# Reading mutations in a minibinder against a DeoR-type helix-turn-helix protein

The target, an HTH deoR-type domain-containing protein from Eubacteriales: MSANERRAEIMRIMVARRQENMQVLAAELGVTDRTIRNDILVLTAEYPLETARGNGGGVRIADWYHPHKNIFSQDQISVLEQLMDKADDEQKKVLDQMLREYGSNKYSPAV

The starting design, an 89-residue minibinder: SNKTPAQLAEDEASQADLKLLTKLVGKDIDRAINGGQEEIDNLKSLLKRLEQHAKLYEEQATDDPMDYTFIAVLKMNIDTIKIVLAMLQ

Predicted starting complex, target first:
């Protein structure tokens, strides 16, 4: 996975989850803690990622930043919700991320 | 010290990341100099985020010379932003 591909994946994760631990990102992406720190530093130059000390480093995305909301149509959301009911645990993780990233506001807390 | 090939590759990646950061900071500085209050506010927000990240780096820094170099360059970018913001007031 290239640095550009890895940073794009970090942004997809951050948009969906809003907050995460850098050690968790490092483990999920198979890289060192230093690599994730450098990635977040590069990304924060273009995206509103904030960092905090403690627990090996926290990262969160600004509450106002929602680049992908409402991309899915109502019909697409309905299909994804139906698939969620039949999905296994790994499929549910992927479907939930898709609904949070591209779906309607009901999958994100109101600001 | 006796760094492995993987550790040397990580150092090279860190140096490339510092160059990229400096380029991106330069673009945000240029936007603030040539723009309005929104662009200046964006640069102030970037400064806050870089300062947060510098403190994180300082807490997690080892005695590896690359960590000291990385922190020094990051602080140089922070100081540059501070100078520019002072000029724009």
């Amino acid at each position: 996975m290239s640095a550009n591909e890895r940073r794009a994946e970090i942004m997809r994760i951050m948009v969906a989850r809003r907050q995460e631990n850098m050690q968790v990102l490092a483990a999920e992406l198979g890289v060192t803690d230093r690599t994730i720190r450098n990635d977040i530093l590069v990304l924060t130059a273009e995206y509103p990622l904030e960092t905090a000390r403690g627990n090996g480093g926290g990262v969160r995305i600004a509450d106002w930043y929602h680049p992908h909301k409402n991309i899915f149509s109502q019909d697409q959301i309905s299909v994804l919700e139906q698939l969620m009911d039949k999905a296994d645990d790994e499929q549910k993780k992927v479907l939930d991320q898709m609904l949070r990233e591209y779906g309607s506001n009901k999958y994100s807390p109101a600001v | 010290s006796n760094k492995t090939p993987a550790q040397l590759a990580e150092d090279e990646a860190s140096q490339a990341d510092l160059k990229l950061l400096t380029k991106l900071v330069g673009k945000d500085i240029d936007r603030a100099i040539n723009g309005g209050q929104e662009e200046i506010d964006n640069l102030k927000s970037l400064l806050k985020r870089l300062e947060q990240h510098a403190k994180l780096y300082e807490e997690q820094a080892t005695d590896d010379p690359m960590d000291y170099t990385f922190i020094a360059v990051l602080k140089m970018n922070i100081d540059t932003i501070k100078i520019v913001l002072a000029m724009l007031q």

The site centers on a target helix carrying Arg34, Arg37, Asn38, Leu41 and Val42, and extends along a strand to the loop containing Arg53. Binder helices 1 and 3 meet the target helix, while helix 2 also reaches the strand and loop.

All structures and changes in binding described here are computational predictions, unconfirmed by measurement. Each variant is made from and compared with the baseline, the best design so far.

## D17L

Will D17L let the binder engage the target more strongly? No, it is predicted to engage less strongly.

Binder Asp17, in helix 1, forms a salt bridge with target Arg7 and rests against Asn38 and Val42. The leucine variant cannot be placed reliably. Losing the bridge probably outweighs any relief from repulsion by the target's nearby Asp39.

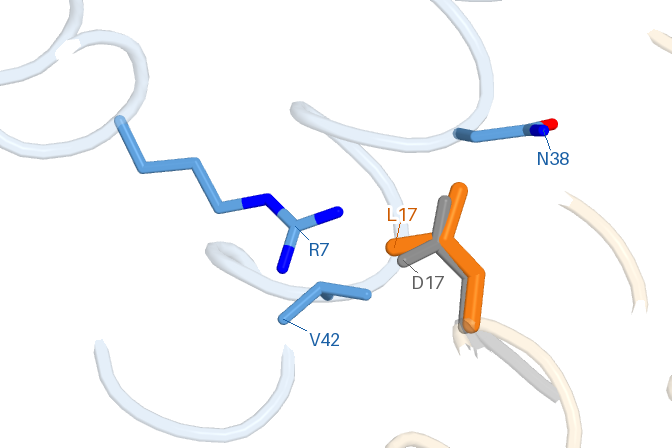
D17L is laid onto the earlier pose, with the old side chain gray, the new one orange, and target Arg7, Asn38 and Val42 blue. These views use one predicted model apiece and draw its polar contacts as dashes; a bond that most other predictions lack is treated as absent in the text.

## K55A and F70I

Is the K55A/F70I variant a stronger or weaker binder than the baseline? Much stronger, by prediction, and both mutations are carried forward.

In binder helix 2, Lys55 only grazes target Arg53, whereas alanine settles against it, plausibly helped by the removal of a like charge. In helix 3, Phe70 lies against target Asn38 and Leu41, while the smaller isoleucine meets Arg34 instead, as binder Met66 now does. Neither mutation can take the credit alone.

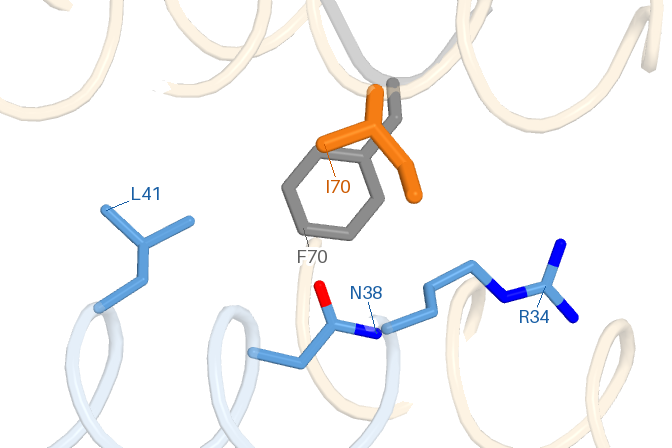
F70I is shown with target Arg34, Asn38 and Leu41.

## E10W

Is the E10W variant predicted to bind more strongly? No, it appears to bind far more weakly.

Binder Glu10, in helix 1, hydrogen-bonds to target Thr32, Thr35 and the Arg34 backbone, and pairs with that arginine's charge. Tryptophan leaves no dependable binding arrangement, probably because a bulky neutral ring cannot replace the carboxylate in this network.

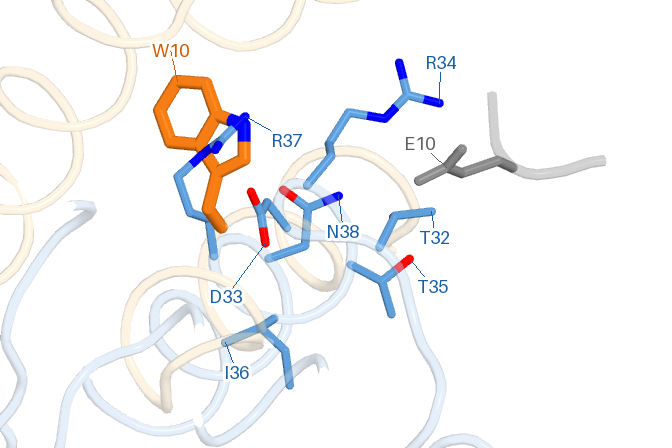
E10W is overlaid on the earlier pose near target Thr32, Arg34 and Thr35.

## D11Q

Is predicted binding preserved, improved, or reduced following D11Q? Greatly reduced.

Binder Asp11, in helix 1, forms a salt bridge with target Arg34, while glutamine makes no lasting contact. Binder Glu10 also loses packing, and Ser14 loses its hydrogen bond to that arginine. Binder Asp67 picks up a bridge to it, but apparently cannot substitute for a charge at position 11.

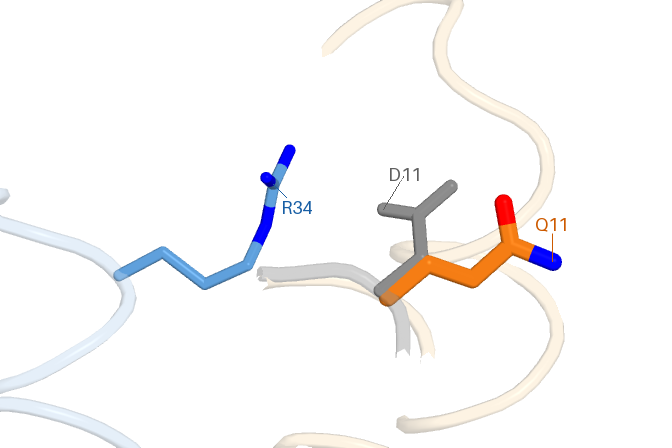
D11Q is shown beside target Arg34.

## L46S and D64Q

Will L46S with D64Q strengthen the binder's hold? No, the predicted hold is far weaker.

Binder Leu46, in helix 2, only brushes target Thr44 and Ala45, while the binder's loop residue Asp64 forms a salt bridge with target Arg34. The variant's placement is uncertain. The lost charge, a possible loss of hydrophobic support within the binder, or both could be responsible.

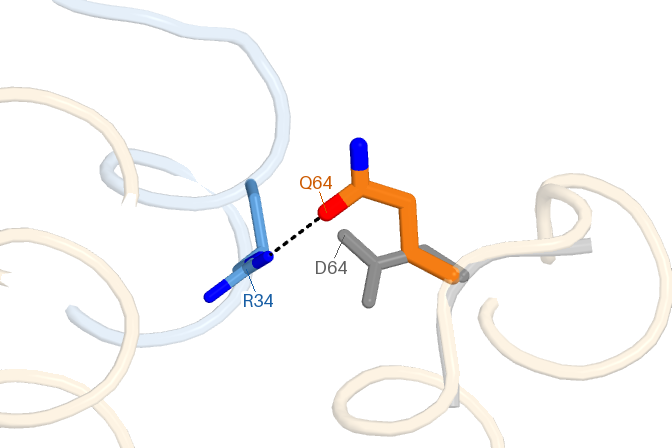
D64Q is shown beside target Arg34.

## L24F and L46P

Is the L24F/L46P variant a stronger or weaker binder than the baseline? Much weaker, as modelled.

Binder Leu24, in helix 1, lies against target Ala45 and Glu46, near binder Leu46. No convincing complex emerges for the variant. Proline may disrupt helix 2 and phenylalanine may crowd the site, but their effects cannot be separated.

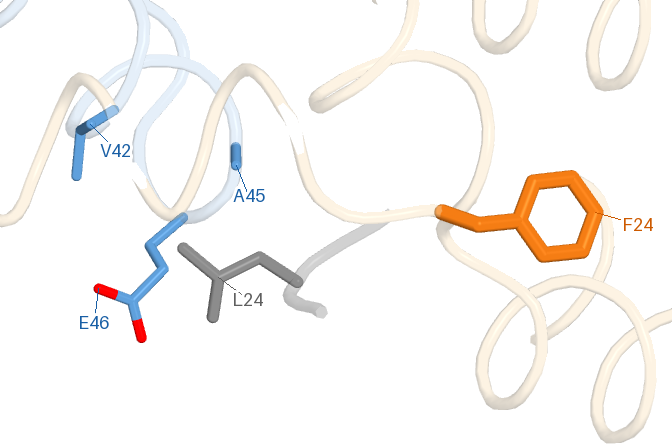
L24F is overlaid on the earlier pose near target Val42, Ala45 and Glu46.

## L20I and E59Y

Is the L20I/E59Y variant predicted to bind more strongly? No, it appears to bind more weakly.

In binder helix 1, Leu20 sits against target Val42, which isoleucine scarcely reaches. In helix 2, tyrosine keeps Glu59's contact with target Arg53 but lacks its hydrogen bond to the Gly54 backbone. Binder Ala55 also loses its packing. Any of these losses could contribute.

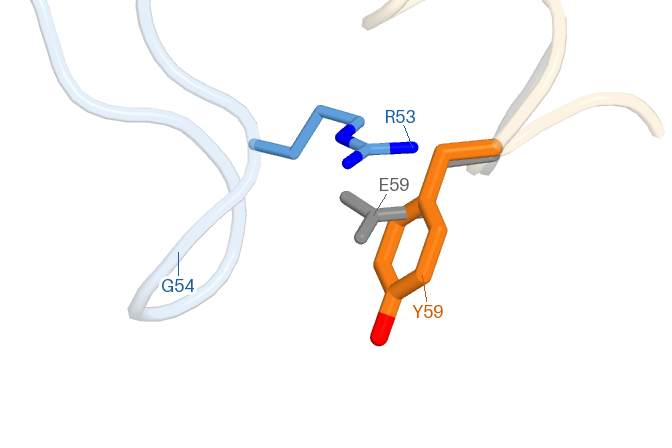
E59Y is shown with target Arg53 and Gly54.

## L46R, K48Q and L56Q

Is predicted binding preserved, improved, or reduced following L46R, K48Q and L56Q? Sharply reduced.

Of these helix 2 residues, Leu56 is the most engaged, touching target Met22, Arg37 and Arg53. Binder Leu46 is peripheral, and Lys48 makes no consistent contact. The variant has no trustworthy pose. Making both leucines polar may cost packing at the interface or within the binder.

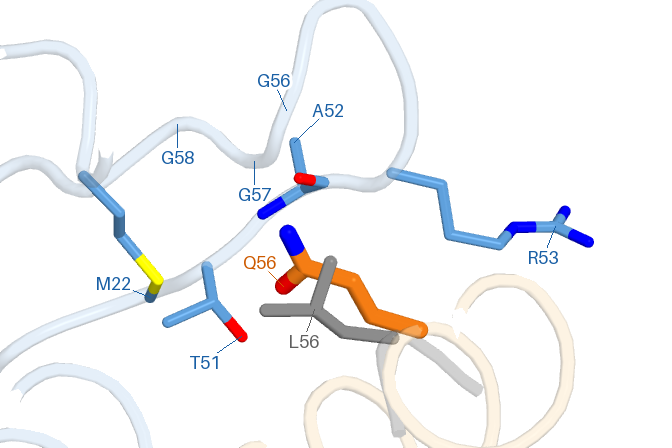
L56Q is overlaid on the earlier pose near target Met22, Thr51 and Arg53.

## S14L

Will S14L let the binder engage the target more strongly? No, far less strongly in the prediction.

Binder Ser14, in helix 1, hydrogen-bonds to target Arg34 and Asn38. Leucine touches both but cannot make those bonds. Binder Asp11 loses its salt bridge and Glu10 loses packing, although Asp67 gains a bridge to target Arg34. The nonpolar bulk seems to disturb this polar cluster.

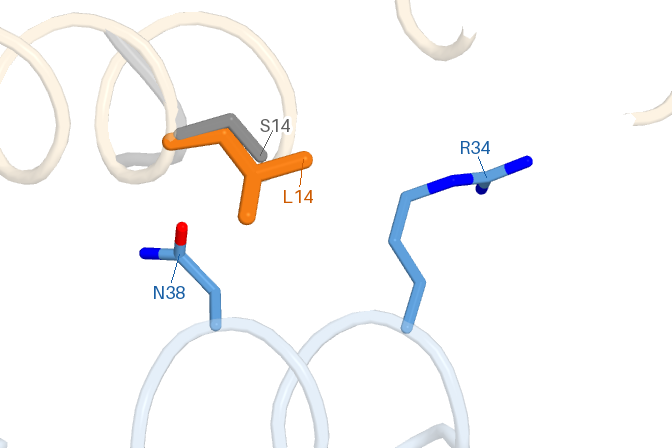
S14L is shown with target Arg34 and Asn38.

## L21F

Is the L21F variant a stronger or weaker binder than the baseline? Much stronger, as computed, and it becomes the new baseline.

Both side chains at this helix 1 position rest on target Leu41, but the broader ring may cover it more fully. Binder His53 gains contact with target Arg37, and binder Leu56 with target Gly57. Meanwhile, binder Asp17 loses contact with target Val42, and binder Gln52 loses a hydrogen bond to the target's Thr51 backbone.

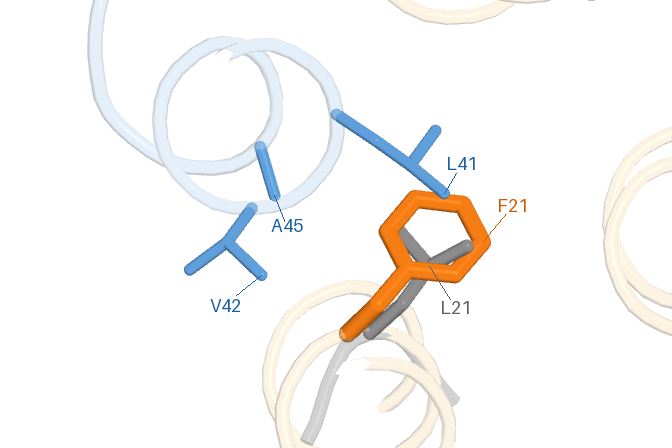
L21F is shown with target Leu41, Val42 and Ala45.

## A55F

Is the A55F variant predicted to bind more strongly? No, it appears to bind more weakly.

Alanine and phenylalanine both lie against target Arg53, and binder Tyr57 even gains a hydrogen bond to the target's Arg37 backbone. The contacts do not explain the decline.

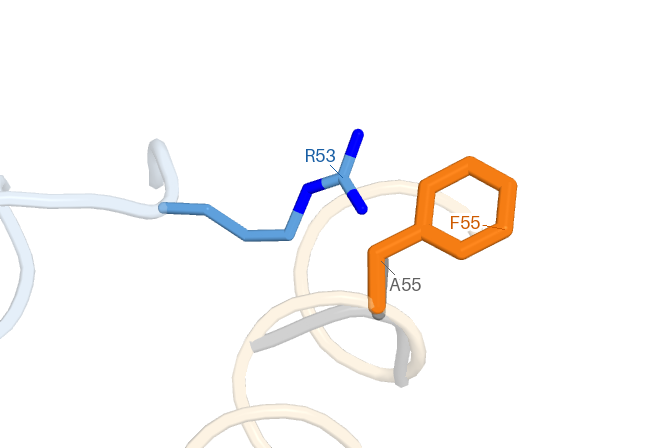
A55F is shown beside target Arg53.

## D67F and I70N

Is predicted binding preserved, improved, or reduced following D67F and I70N? Greatly reduced.

In binder helix 3, Asp67 skims target Arg34 and Arg37, while binder Ile70 leans on Arg34. The variant cannot be positioned with confidence. It removes both a negative charge and a hydrophobic surface beside that arginine, and either could matter.

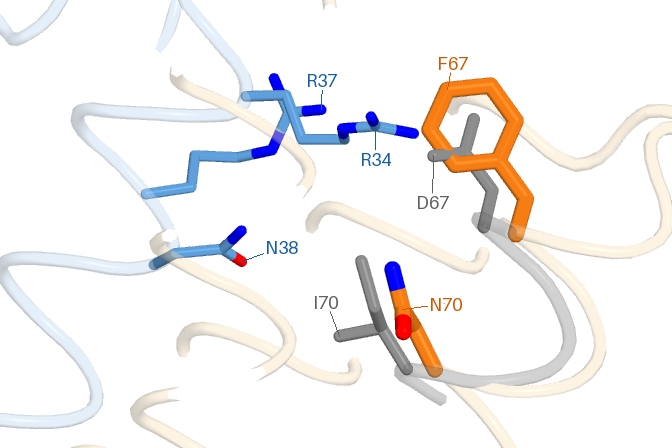
D67F and I70N are overlaid on the earlier pose near target Arg34, Arg37 and Asn38.

## L24K, L56T and E59T

Will L24K, L56T and E59T tighten the binder's hold? No, it is expected to be far weaker.

Binder Lys24 keeps leucine's contacts, reaches target Val42 and adds a salt bridge to Glu46. However, binder Thr56 trades target Met22, Arg53 and Gly57 for packing and a hydrogen bond with Thr51, and binder Thr59 lets go of target Arg53 and Gly54. The new polar bonds apparently fail to offset a looser grip on this loop.

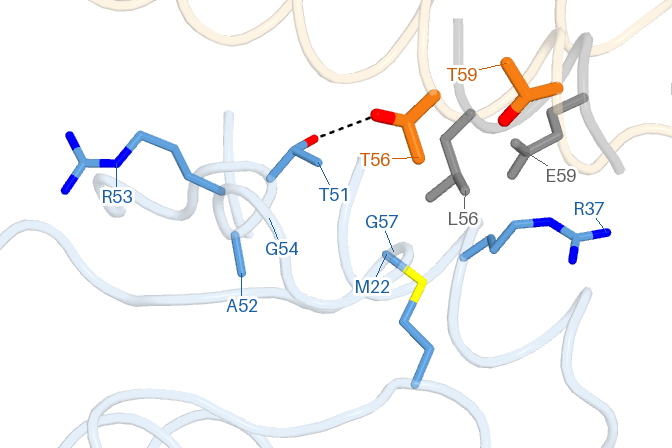
L56T and E59T are shown with target Met22, Thr51, Arg53 and Gly54.

## Q60M

Is the Q60M variant a stronger or weaker binder than the baseline? Neither, it is predicted to be about on par, and Gln60 stays.

In binder helix 2, glutamine hydrogen-bonds to target Arg37 and the Gly56 backbone. Methionine simply rests against both, while binder His53 loses its packing against target Arg37. This suggests that nonpolar contact can stand in for these hydrogen bonds.

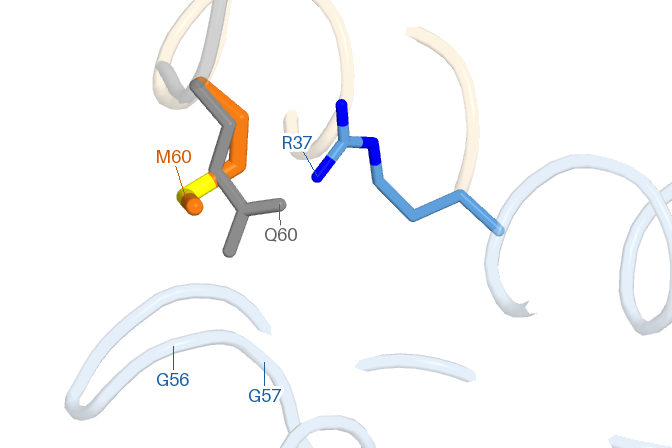
Q60M is shown with target Arg37, Gly56 and Gly57.

## S14V

Is the S14V variant predicted to bind more strongly? No, it appears to bind far more weakly.

Valine loses serine's hydrogen bonds to target Arg34 and Asn38 and hardly meets either. Binder Glu10 loses packing and its bond to the target backbone, though binder Asp17 and Asp67 gain contacts. Together with S14L, this suggests that serine's small size and hydroxyl suit the position.

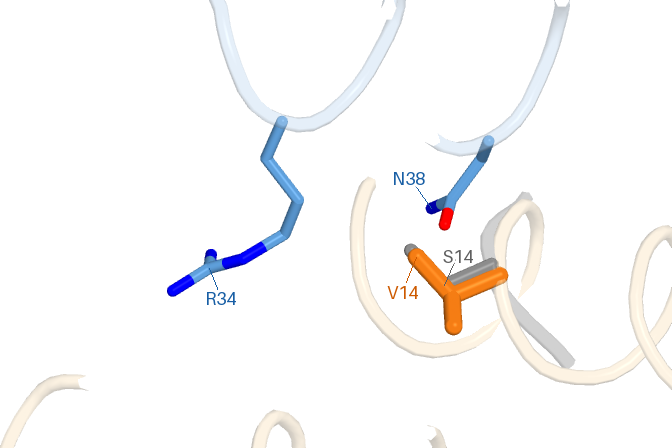
S14V is shown with target Arg34 and Asn38.

## D67H

Is predicted binding preserved, improved, or reduced following D67H? Sharply reduced.

Binder Asp67 has only glancing contact with target Arg34 and Arg37, and histidine has none that persists. Binder His53 and Leu56 lose packing against target Arg37 and Arg53, respectively. Aspartate may help through longer-range attraction to the arginines.

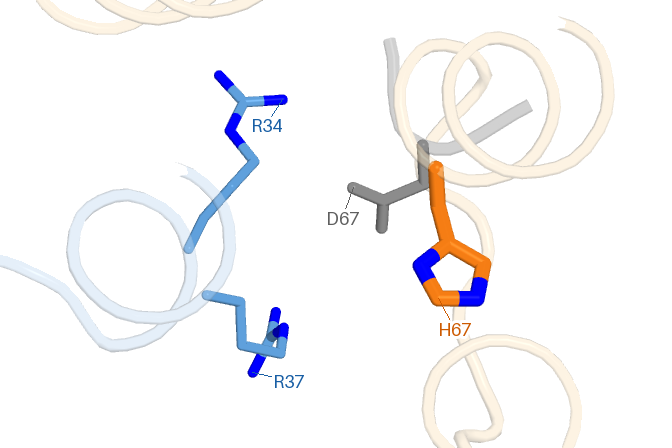
D67H is shown with target Arg34 and Arg37.

## Y57N, E59D and L74I

Will Y57N, E59D and L74I let the binder engage the target more strongly? Yes, more strongly by prediction, and all three are kept.

In binder helix 2, Tyr57 lies on target Arg37 and hydrogen-bonds to Asn38, whereas asparagine only brushes Arg37. Binder Asp59 retains glutamate's contacts with target Arg53 and Gly54, and Ile74 in binder helix 3 keeps leucine's contact with target Leu41. Binder Leu46 and Arg49 now pack against target Thr44, although Arg49 loses other contacts and binder Lys3 nears the like-charged target Arg34. These mixed changes single out no cause.

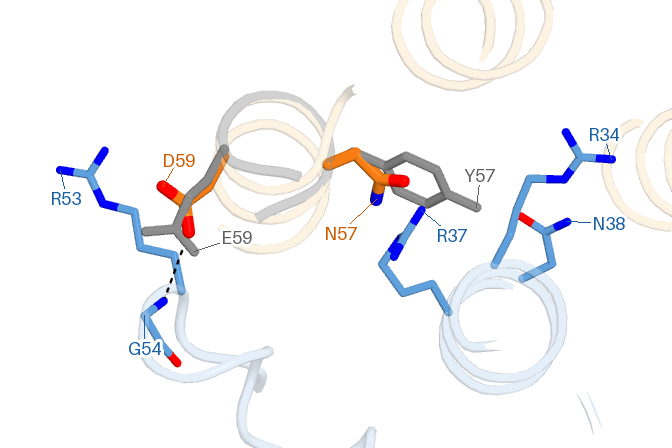
E59D and Y57N are shown with target Arg37, Asn38, Arg53 and Gly54.

## The design with L21F, K55A, Y57N, E59D, F70I and L74I

The best design overall, predicted to bind far more strongly than the start: SNKTPAQLAEDEASQADLKLFTKLVGKDIDRAINGGQEEIDNLKSLLKRLEQHAALNEDQATDDPMDYTIIAVIKMNIDTIKIVLAMLQ

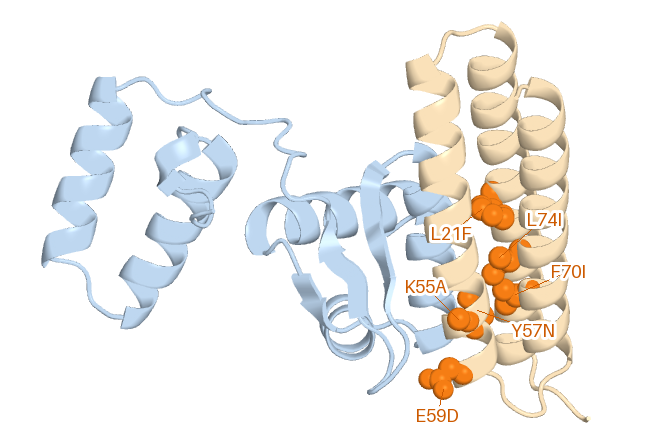
The whole final complex is shown with the target pale blue, the binder pale orange, and side chains that differ from the start as orange spheres.

Around target Arg34, the predictions favor a polar cluster of binder Glu10, Asp11 and the small Ser14, with Asp67 nearby. They also favor binder Asp17 opposite target Arg7. Binder Asp64 and Ile70 appear to suit Arg34 too, though that evidence comes from combined mutations.

Over target Leu41 and Val42, the predictions favor hydrophobic cover, most clearly from binder Phe21, accompanied by Leu20 and Ile74. At the target's Arg53 loop, the better variants offer a small residue at binder position 55, leucine at 56 and an acid at 59, again mostly judged in combination. Binder position 60 accepts glutamine or methionine.

The predictions argue against neutralizing the acids that face target Arg34 and Arg7, or placing nonpolar side chains at binder position 14 or phenylalanine at 55. More tentatively, they discourage polar replacements for binder Leu46 and Leu56, and proline within helix 2.